Worked Problems in Nanobody Design: A Bacterial Se/S Carrier-Like Domain

Target, a putative Se/S carrier protein-like domain-containing protein from Bacteria: MDHLPLEKQERTLVFVLYSIHNVMKAEKVLRSQEVLFDTIPVPKEISADCGMAILVACDNRKRVRKMLENSGIDIKGIYLRTCGRYEKEND
Binder, the starting nanobody: QVQLVETGGGSVQAGDSLTLSCAASERIDSFRYIGWYRQVPGKEREPVAALSLATGRTNYADSVEGRFTISRDNAKNTMYLRMSSLKPEDTAVYYCAAMGHDDDLDALFYWGQGTQVTVSS

Modelled complex:
């Protein structure tokens, strides 16, 4: 029974946060609500900064954004990842 | 209470290599993240390298990518920063950090005292 990890899926969302501390908070929030996520290095195509980012399925966009905002976790940027390309979503 | 102690700093020439060590009073694998930061006087402390202990993934500041490597040895409760091709702009006080002890919600940051690295032209 095959199940693709998020990082191997064709379309995903990358949530870029401001610090490892905020990444740890986000991981805990997402685990507590049983949201599937992965933690990846921030892609160099997005930022030269040292950091980690949260990868989620596209259909969780609104849910994850709301969960992080309600937890006081500032989001630096949200990027759509399609076939290895990144497009920043404006809000 | 977690204690971190850095060693291995010193003065070297541009192009040299240096390995920093950070001994922890707790098991390294009891943290969510470990990392190295550096600070130049008059500037804010900046992240240099990070390692997720849950996934084994690493990331580096662009200025050190390809030259620095973070690692750990769980048997010795020690994390490392291997620095190669050092440049004068790498001169700073280096701090090790450990974060998320036993998945504590407070996400406590534990810091070492810092070790000076000086790179001469």
């Amino acid at each position: 029974m095959d199940h693709l990890p998020l990082e191997k899926q064709e379309r995903t969302l990358v949530f870029v946060l401001y610090s490892i501390h905020n990444v740890m908070k986000a991981e805990k929030v997402l685990r507590s609500q049983e949201v599937l996520f992965d933690t990846i290095p921030v892609p160099k195509e997005i930022s030269a900064d040292c950091g980690m980012a949260i990868l989620v399925a596209c259909d969780n966009r609104k849910r994850v954004r709301k969960m992080l905002e309600n937890s006081g976790i500032d989001i630096k940027g949200i990027y759509l990842r399609t076939c290895g390309r990144y497009e920043k979503e404006n809000d | 209470q977690v204690q971190l102690v850095e060693t291995g700093g010193g003065s070297v020439q541009a192009g040299d290599s240096l390995t920093l060590s950070c001994a922890a009073s707790e098991r390294i694998d009891s943290f969510r993240y470990i990392g190295w930061y550096r600070q130049v006087p008059g500037k804010e402390r900046e992240p240099v390298a990070a390692l997720s202990l849950a996934t084994g993934r690493t990331n580096y500041a662009d200025s050190v990518e390809g030259r620095f490597t973070i690692s750990r040895d769980n048997a010795k409760n020690t994390m490392y920063l291997r620095m190669s091709s050092l440049k004068p702009e790498d001169t700073a006080v280096y701090y090790c950090a450990a974060m998320g002890h036993d998945d504590d919600l407070d996400a406590l940051f534990y810091w070492g005292q810092g070790t000076q690295v000086t790179v001469s032209s």

Residues are numbered sequentially along each chain, not by an antibody scheme. Everything here is computed rather than measured: the complexes are predicted structures, and each outcome is judged from them. Whether any of these designs really binds is unknown.

The target's site mixes greasy and charged patches. Ile20, Met24 and Met52 offer greasy surface, with Cys50 nearby. Glu7, Glu27 and Asp38 are acidic, while Lys28, Arg31 and Lys44 are basic. In the starting model, the binder's Arg57 (CDR2) forms salt bridges with target Glu7 and Asp38, and its Tyr33 (CDR1) packs against Ile20, Met24 and Met52 while hydrogen-bonding to Glu27. Binder Glu65, in the framework, pairs with target Lys44. CDR3 lies over the helix that carries His21, Met24 and Lys28.

Each design below mutates the incumbent, the best design so far. At first, that is the starting nanobody.

1. R32Y/S52N changes CDR1 and CDR2. Binder Arg32 forms a salt bridge with target Glu27 but sits near the like-charged Arg31; binder Ser52 only grazes target Met52. Is it correct to say that the R32Y/S52N variant outperforms the incumbent in binding the target?
Prediction: Incorrect; performance is on par, and the incumbent stays. Tyr32 packs on target Met24 and Glu27 and hydrogen-bonds to Glu27, which Asn52 also does. These polar contacts may make up for the lost salt bridge, but the pose also shifts, so the two mutations cannot be judged separately.

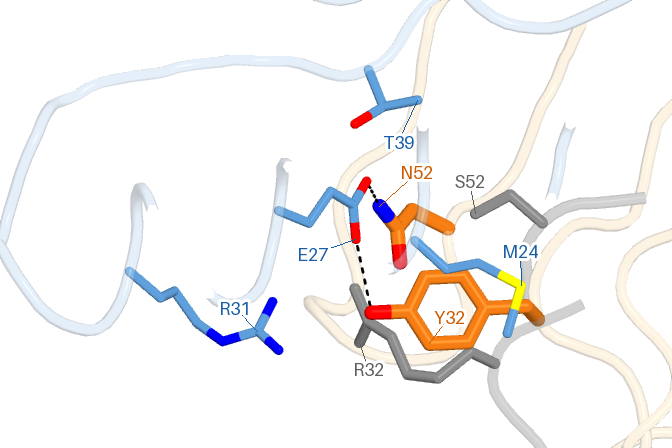
Close-up of R32Y/S52N, with the old side chains in gray, the new ones in orange and target residues Met24, Glu27, Arg31 and Thr39 in blue. Only one of the repeated predictions is pictured each time, with dashes for its possible hydrogen bonds; the text follows the consensus of the predictions, so the two can differ.

2. S52T/G100R pairs a CDR2 mutation with one in CDR3. Binder Ser52 touches target Met52 lightly, and binder Gly100 has a similarly slight contact with target Met24. Could you give me your best estimate of whether S52T/G100R strengthens, weakens or preserves binding to the target?
Prediction: Weakens, by this estimate, and by a large margin; the incumbent stays. The model finds no reliable placement for the binder, so there are no new contacts to read. Arginine is long and charged where glycine has no side chain at all, which may be hard to accommodate, but this pair does not show which mutation is responsible.

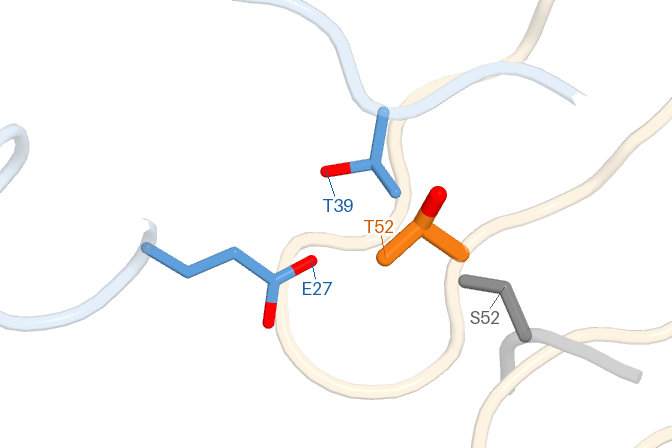
Close-up of S52T, with target residues Glu27 and Thr39 drawn.

3. G100M takes up the same CDR3 glycine alone. In the incumbent, Gly100 makes only slight contact with target Met24. Suppose G100M were present. Would this binder become a poorer binder of the target?
Prediction: Yes, a far poorer one, so the incumbent stays. Again the binding pose cannot be trusted. Methionine is greasy, like the target's Met24, so a mismatch in polarity is an unlikely culprit; its bulk in place of a bare glycine is the likelier problem.

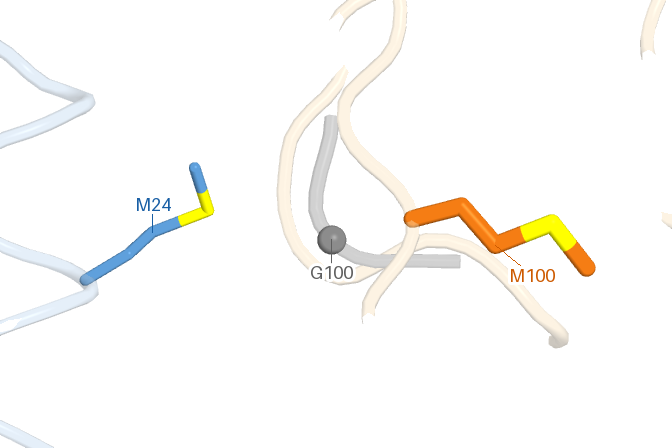
Close-up of G100M, the variant laid onto the earlier design's pose, with target residue Met24 drawn.

4. A107V enlarges a small CDR3 side chain. Binder Ala107 sits at the edge of target His21 with little contact. If A107V were made, would binding to the target suffer?
Prediction: No, binding would actually improve, and A107V becomes the incumbent. Val107 packs on target His21, Met24 and Lys25, and its backbone hydrogen-bonds to His21. Elsewhere, binder Phe109 gains packing on Met24 and the backbone of binder Leu105 bonds to Lys28, while Met99 loses Ile20 and Leu105 loses its packing on Lys28. The likely reason is that valine covers more greasy surface than alanine.

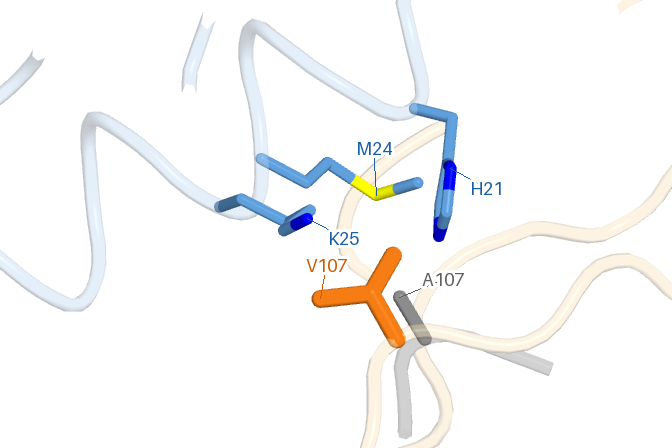
Close-up of A107V, with target residues His21, Met24 and Lys25 drawn.

5. N59K alters CDR2. Binder Asn59 packs on target Pro41 and Cys50, and its side chain hydrogen-bonds to Lys44 and to the backbone of Gly51. Is it correct to say that the N59K variant outperforms the incumbent in binding the target?
Prediction: Incorrect; it underperforms badly, and the incumbent stays. No dependable pose emerges. Lysine would bring a positive charge close to the target's own Lys44, and that repulsion is a plausible cause.

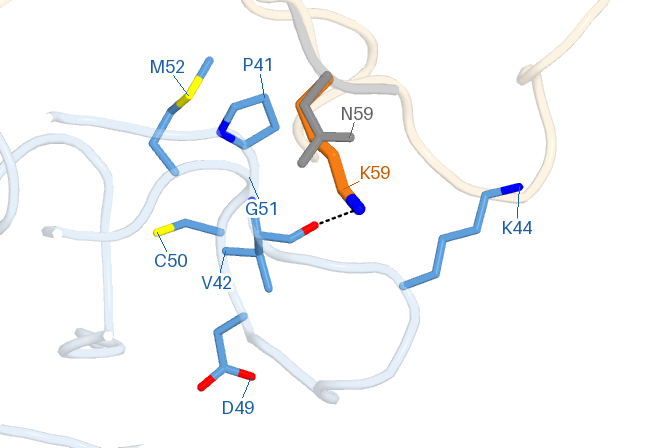
Close-up of N59K, with target residues Pro41, Val42, Lys44, Asp49, Cys50, Gly51 and Met52 drawn.

6. G100P returns to the CDR3 glycine, whose only target contact is a light one with Met24. Could you give me your best estimate of whether G100P strengthens, weakens or preserves binding to the target?
Prediction: Weakens, by this estimate, and severely; the incumbent stays. The modelled complex is too uncertain to yield contacts. Proline restricts the backbone where glycine leaves it free, so the loop may no longer take the shape it needs.

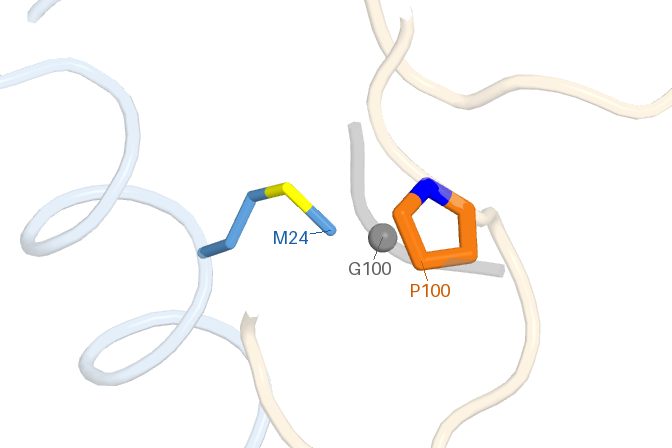
Close-up of G100P, with target residue Met24 drawn.

7. T58I swaps a polar CDR2 side chain for a greasy one. Binder Thr58 lies at the margin of target Pro41 and Met52, touching both only slightly. Suppose T58I were present. Would this binder become a poorer binder of the target?
Prediction: Yes, a poorer one, and the incumbent stays. Ile58 holds no lasting contact with the target, and the binder adopts a different pose. The contacts do not say why so peripheral a position matters.

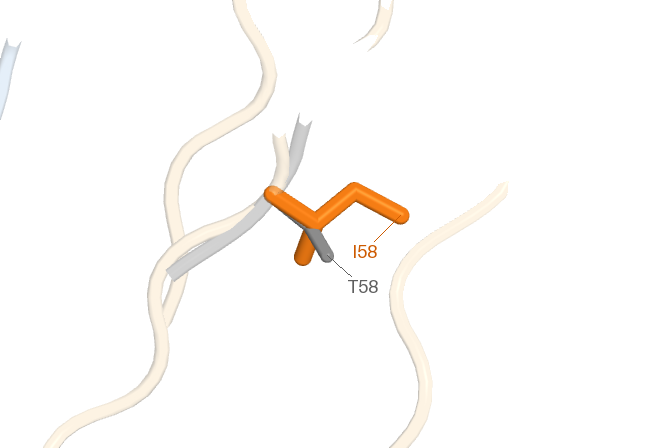
Close-up of T58I, the old binder laid onto the new pose, with no target residue close enough to be drawn.

8. A50Q lengthens a CDR2 side chain. Binder Ala50 lightly touches target Ile20, Cys50 and Met52. If A50Q were made, would binding to the target suffer?
Prediction: Yes, binding would suffer greatly, and the incumbent stays. The model commits to no clear pose. Glutamine's polar end is probably a poor match for these largely greasy neighbors.

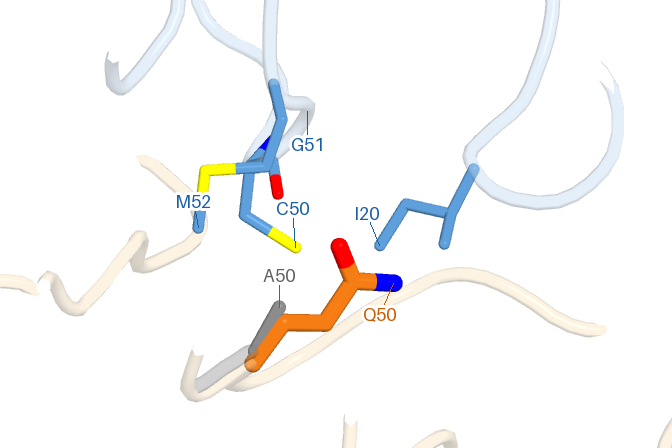
Close-up of A50Q, the variant laid onto the earlier design's pose, with target residues Ile20, Cys50, Gly51 and Met52 drawn.

9. F109Y adds a hydroxyl to a CDR3 ring. Binder Phe109 packs on target His21 and Met24. Is it correct to say that the F109Y variant outperforms the incumbent in binding the target?
Prediction: Incorrect; performance is on par, so the incumbent stays. Tyr109 keeps both packing contacts and adds a side-chain hydrogen bond to the backbone of His21. The cost of taking the hydroxyl out of water may cancel that gain.

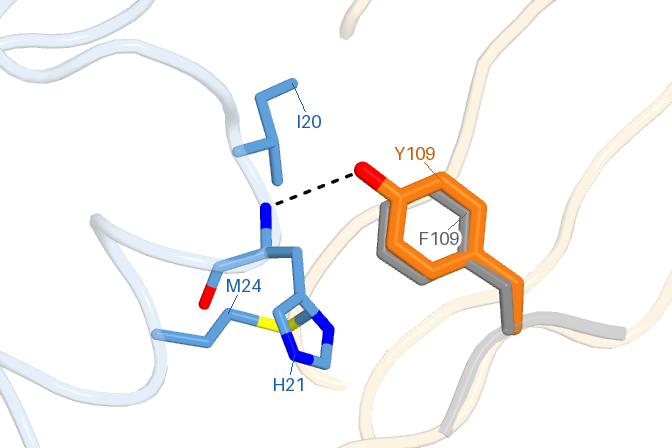
Close-up of F109Y, with target residues Ile20, His21 and Met24 drawn.

10. R32Y now comes alone, on the incumbent that carries Val107. Binder Arg32 packs on target Met24 and forms a salt bridge with Glu27, still near the like-charged Arg31. Could you give me your best estimate of whether R32Y strengthens, weakens or preserves binding to the target?
Prediction: Weakens, by this estimate, and heavily; the incumbent stays. No credible pose is found. Losing the positive charge opposite Glu27 may contribute, yet R32Y held level beside S52N in design 1, so the effect seems to depend on its surroundings and charge alone does not explain it.

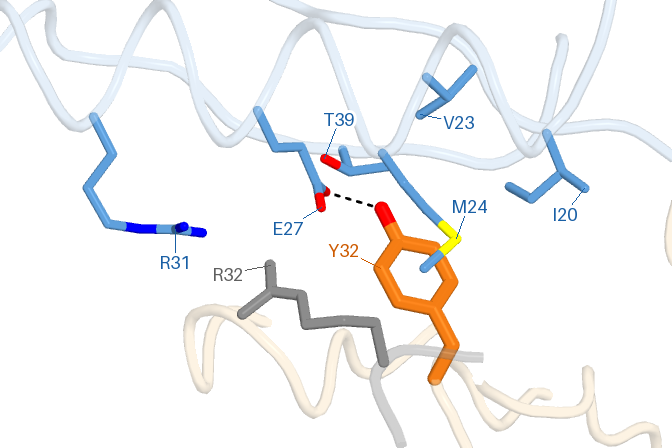
Close-up of R32Y, with target residues Ile20, Val23, Met24, Glu27, Arg31 and Thr39 drawn.

11. A50I/S52H changes two CDR2 positions. Binder Ala50 brushes target Ile20, Cys50 and Met52, and binder Ser52 brushes Met52. Suppose A50I/S52H were present. Would this binder become a poorer binder of the target?
Prediction: No, a far better one, and A50I/S52H joins A107V in the incumbent. Ile50 packs on target Ile20 and Cys50, and His52 packs on Thr39 and Met52. This comes despite losing the salt bridge from binder Arg32 to Glu27 and a backbone bond from binder Asp62 to Ala48. The added packing is the likely reason, though the two mutations' shares are unknown.

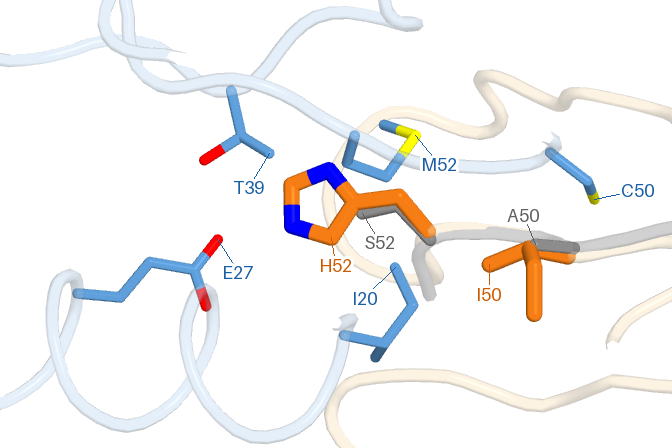
Close-up of A50I/S52H, with target residues Ile20, Glu27, Thr39, Cys50 and Met52 drawn.

12. V107S puts a small polar side chain in CDR3. Binder Val107 packs on target His21, Met24 and Lys25, and its backbone bonds to His21. If V107S were made, would binding to the target suffer?
Prediction: Yes, binding would suffer, and the incumbent stays. Ser107 keeps no stable contact with the target, and the backbone bond from binder Leu105 to Lys28 goes too. Binder Arg32 regains its salt bridge with Glu27 and Met99 packs on Ile20, but this does not compensate. Serine probably offers too little greasy surface here.

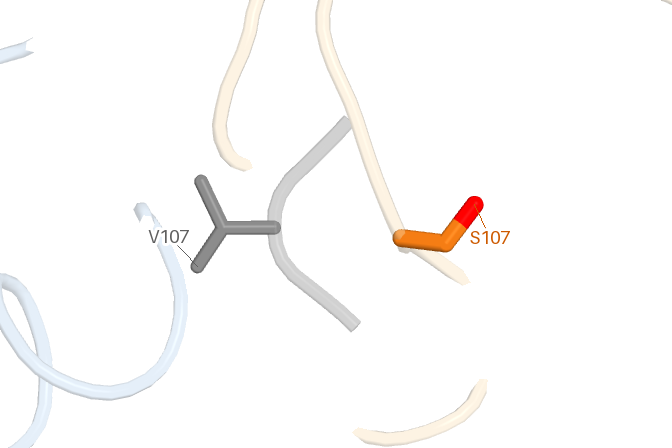
Close-up of V107S, the old binder laid onto the new pose, with no target residue close enough to be drawn.

13. M99F/D106Q alters two CDR3 positions. Binder Met99 packs on target Met24, while binder Asp106 just reaches Lys28. Is it correct to say that the M99F/D106Q variant outperforms the incumbent in binding the target?
Prediction: Incorrect; it underperforms, and the incumbent stays. Phe99 still packs on Met24, but Gln106 has no settled contact. Binder Leu105 loses its backbone bond to Lys28, and Val107 its packing on Lys25. Those losses may explain the decline, without showing which mutation causes them.

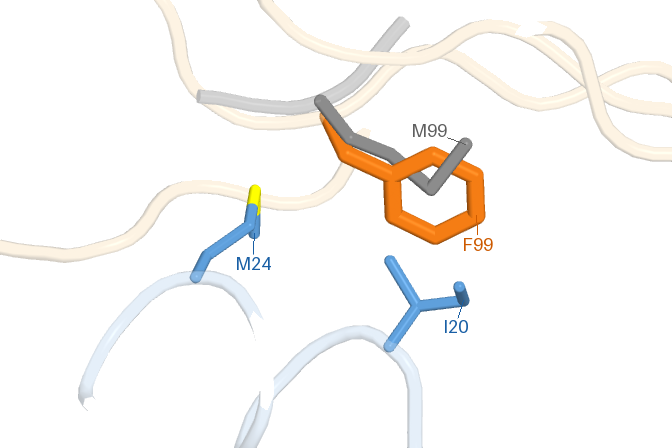
Close-up of M99F, with target residues Ile20 and Met24 drawn.

14. D106W replaces an acidic CDR3 side chain with a large aromatic one. Binder Asp106 has only a faint contact with target Lys28. Could you give me your best estimate of whether D106W strengthens, weakens or preserves binding to the target?
Prediction: Preserves it, by this estimate, and the incumbent stays. Trp106 touches Lys28 as faintly as Asp106 did. A side chain that engages the target so little probably has little to gain or lose.

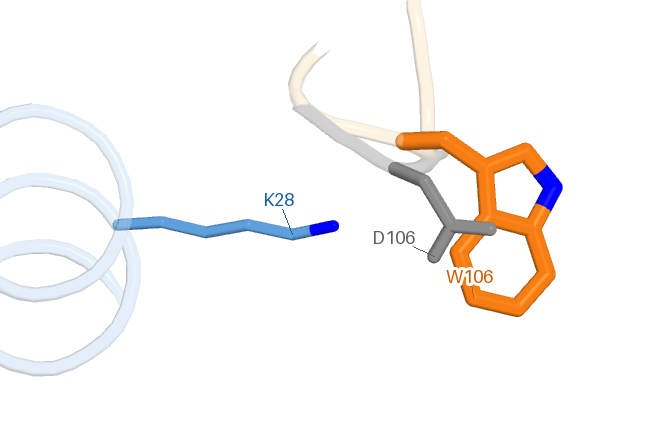
Close-up of D106W, with target residue Lys28 drawn.

15. L105F exchanges one greasy CDR3 side chain for a larger, aromatic one. Binder Leu105 bonds to target Lys28 through its backbone. Suppose L105F were present. Would this binder become a poorer binder of the target?
Prediction: No, a better one, and L105F joins the incumbent. The backbone bond goes, but Phe105 packs on target Glu27, Lys28 and Arg31. Binder Arg32 regains its salt bridge with Glu27, packs on Met24, hydrogen-bonds to that residue's backbone and is no longer crowded by Arg31. The broad ring probably covers the long Lys28 and Arg31 side chains better than leucine does.

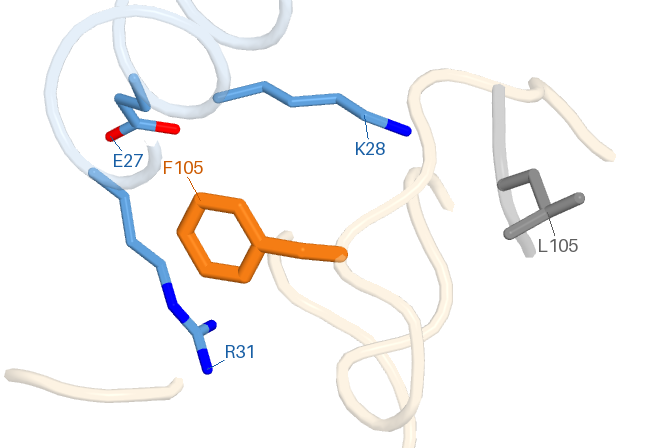
Close-up of L105F, the old binder laid onto the new pose, with target residues Glu27, Lys28 and Arg31 drawn.

16. G100L/F109I changes two CDR3 positions. Binder Gly100 lightly touches target Met24, and binder Phe109 packs on His21 and Met24. If G100L/F109I were made, would binding to the target suffer?
Prediction: Yes, binding would suffer, and the incumbent stays. Leu100 adds no more than a light touch on Met24, and Ile109 keeps His21 but loses Met24. Binder His101 gains contacts with Met24 and Met99 packs on Ile20, while Arg32 loses its bond to the Met24 backbone, Ile50 its packing on Ile20 and Phe105 its packing on Glu27. Isoleucine's lack of a ring may matter, but the pair leaves that open.

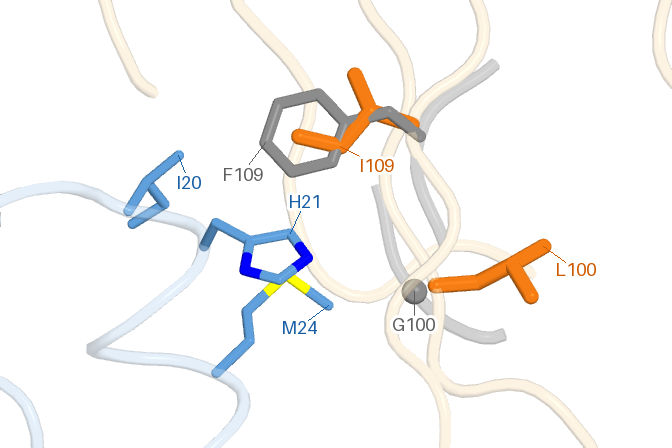
Close-up of G100L/F109I, with target residues Ile20, His21 and Met24 drawn.

The best design overall is therefore the one from design 15, carrying A50I, S52H, L105F and A107V. It is predicted to bind far better than the starting nanobody.

Binder, the best design: QVQLVETGGGSVQAGDSLTLSCAASERIDSFRYIGWYRQVPGKEREPVAILHLATGRTNYADSVEGRFTISRDNAKNTMYLRMSSLKPEDTAVYYCAAMGHDDDFDVLFYWGQGTQVTVSS

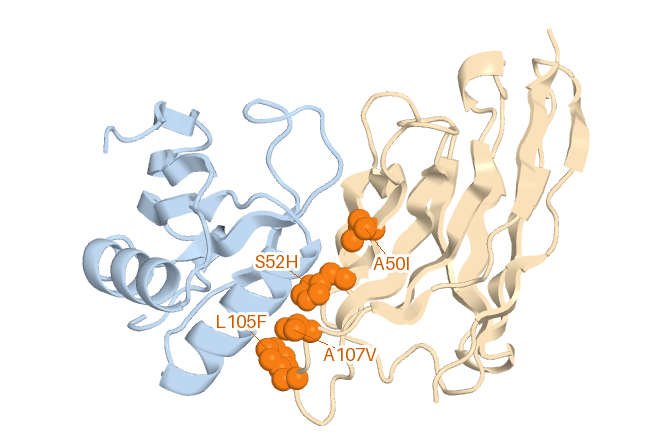
The whole final complex, with the target in pale blue, the binder in pale orange and the side chains that differ from the start as orange spheres.

What this target wants from a binder

The predictions favor greasy side chains that fill space over the target's Ile20, Met24 and Cys50. At binder position 107, valine is preferred to both alanine and serine, each compared singly. At position 50, isoleucine appears in a much stronger design and glutamine in a much weaker one, though isoleucine arrived together with His52. Histidine at 52 therefore looks promising but unproven alone.

Aromatic side chains suit the helix face. Phenylalanine is favored over leucine at 105, beside target Lys28 and Arg31, and either phenylalanine or tyrosine serves at 109. Isoleucine at 109 was tried only alongside G100L, so its own cost is uncertain.

Polar and charged partners anchor the rest. Asn59 should stay, and a lysine there, facing target Lys44, is best avoided. Arg32 is worth keeping opposite Glu27, although tyrosine's effect varied with its surroundings. In the final model, Arg57 pairs with Glu7 and Asp38, Tyr33 bonds to Glu27, and Asp62 and Glu65 pair with Lys44; none of these four was mutated, so their importance is inferred from contacts alone.

Gly100 is best left as it is: methionine and proline alone are each predicted to be very harmful, and the designs with arginine or leucine also fall short, though each of those carried a second mutation. Thr58 is better kept than changed to isoleucine, for reasons the contacts do not reveal. Position 106 tolerates tryptophan but gains nothing from it.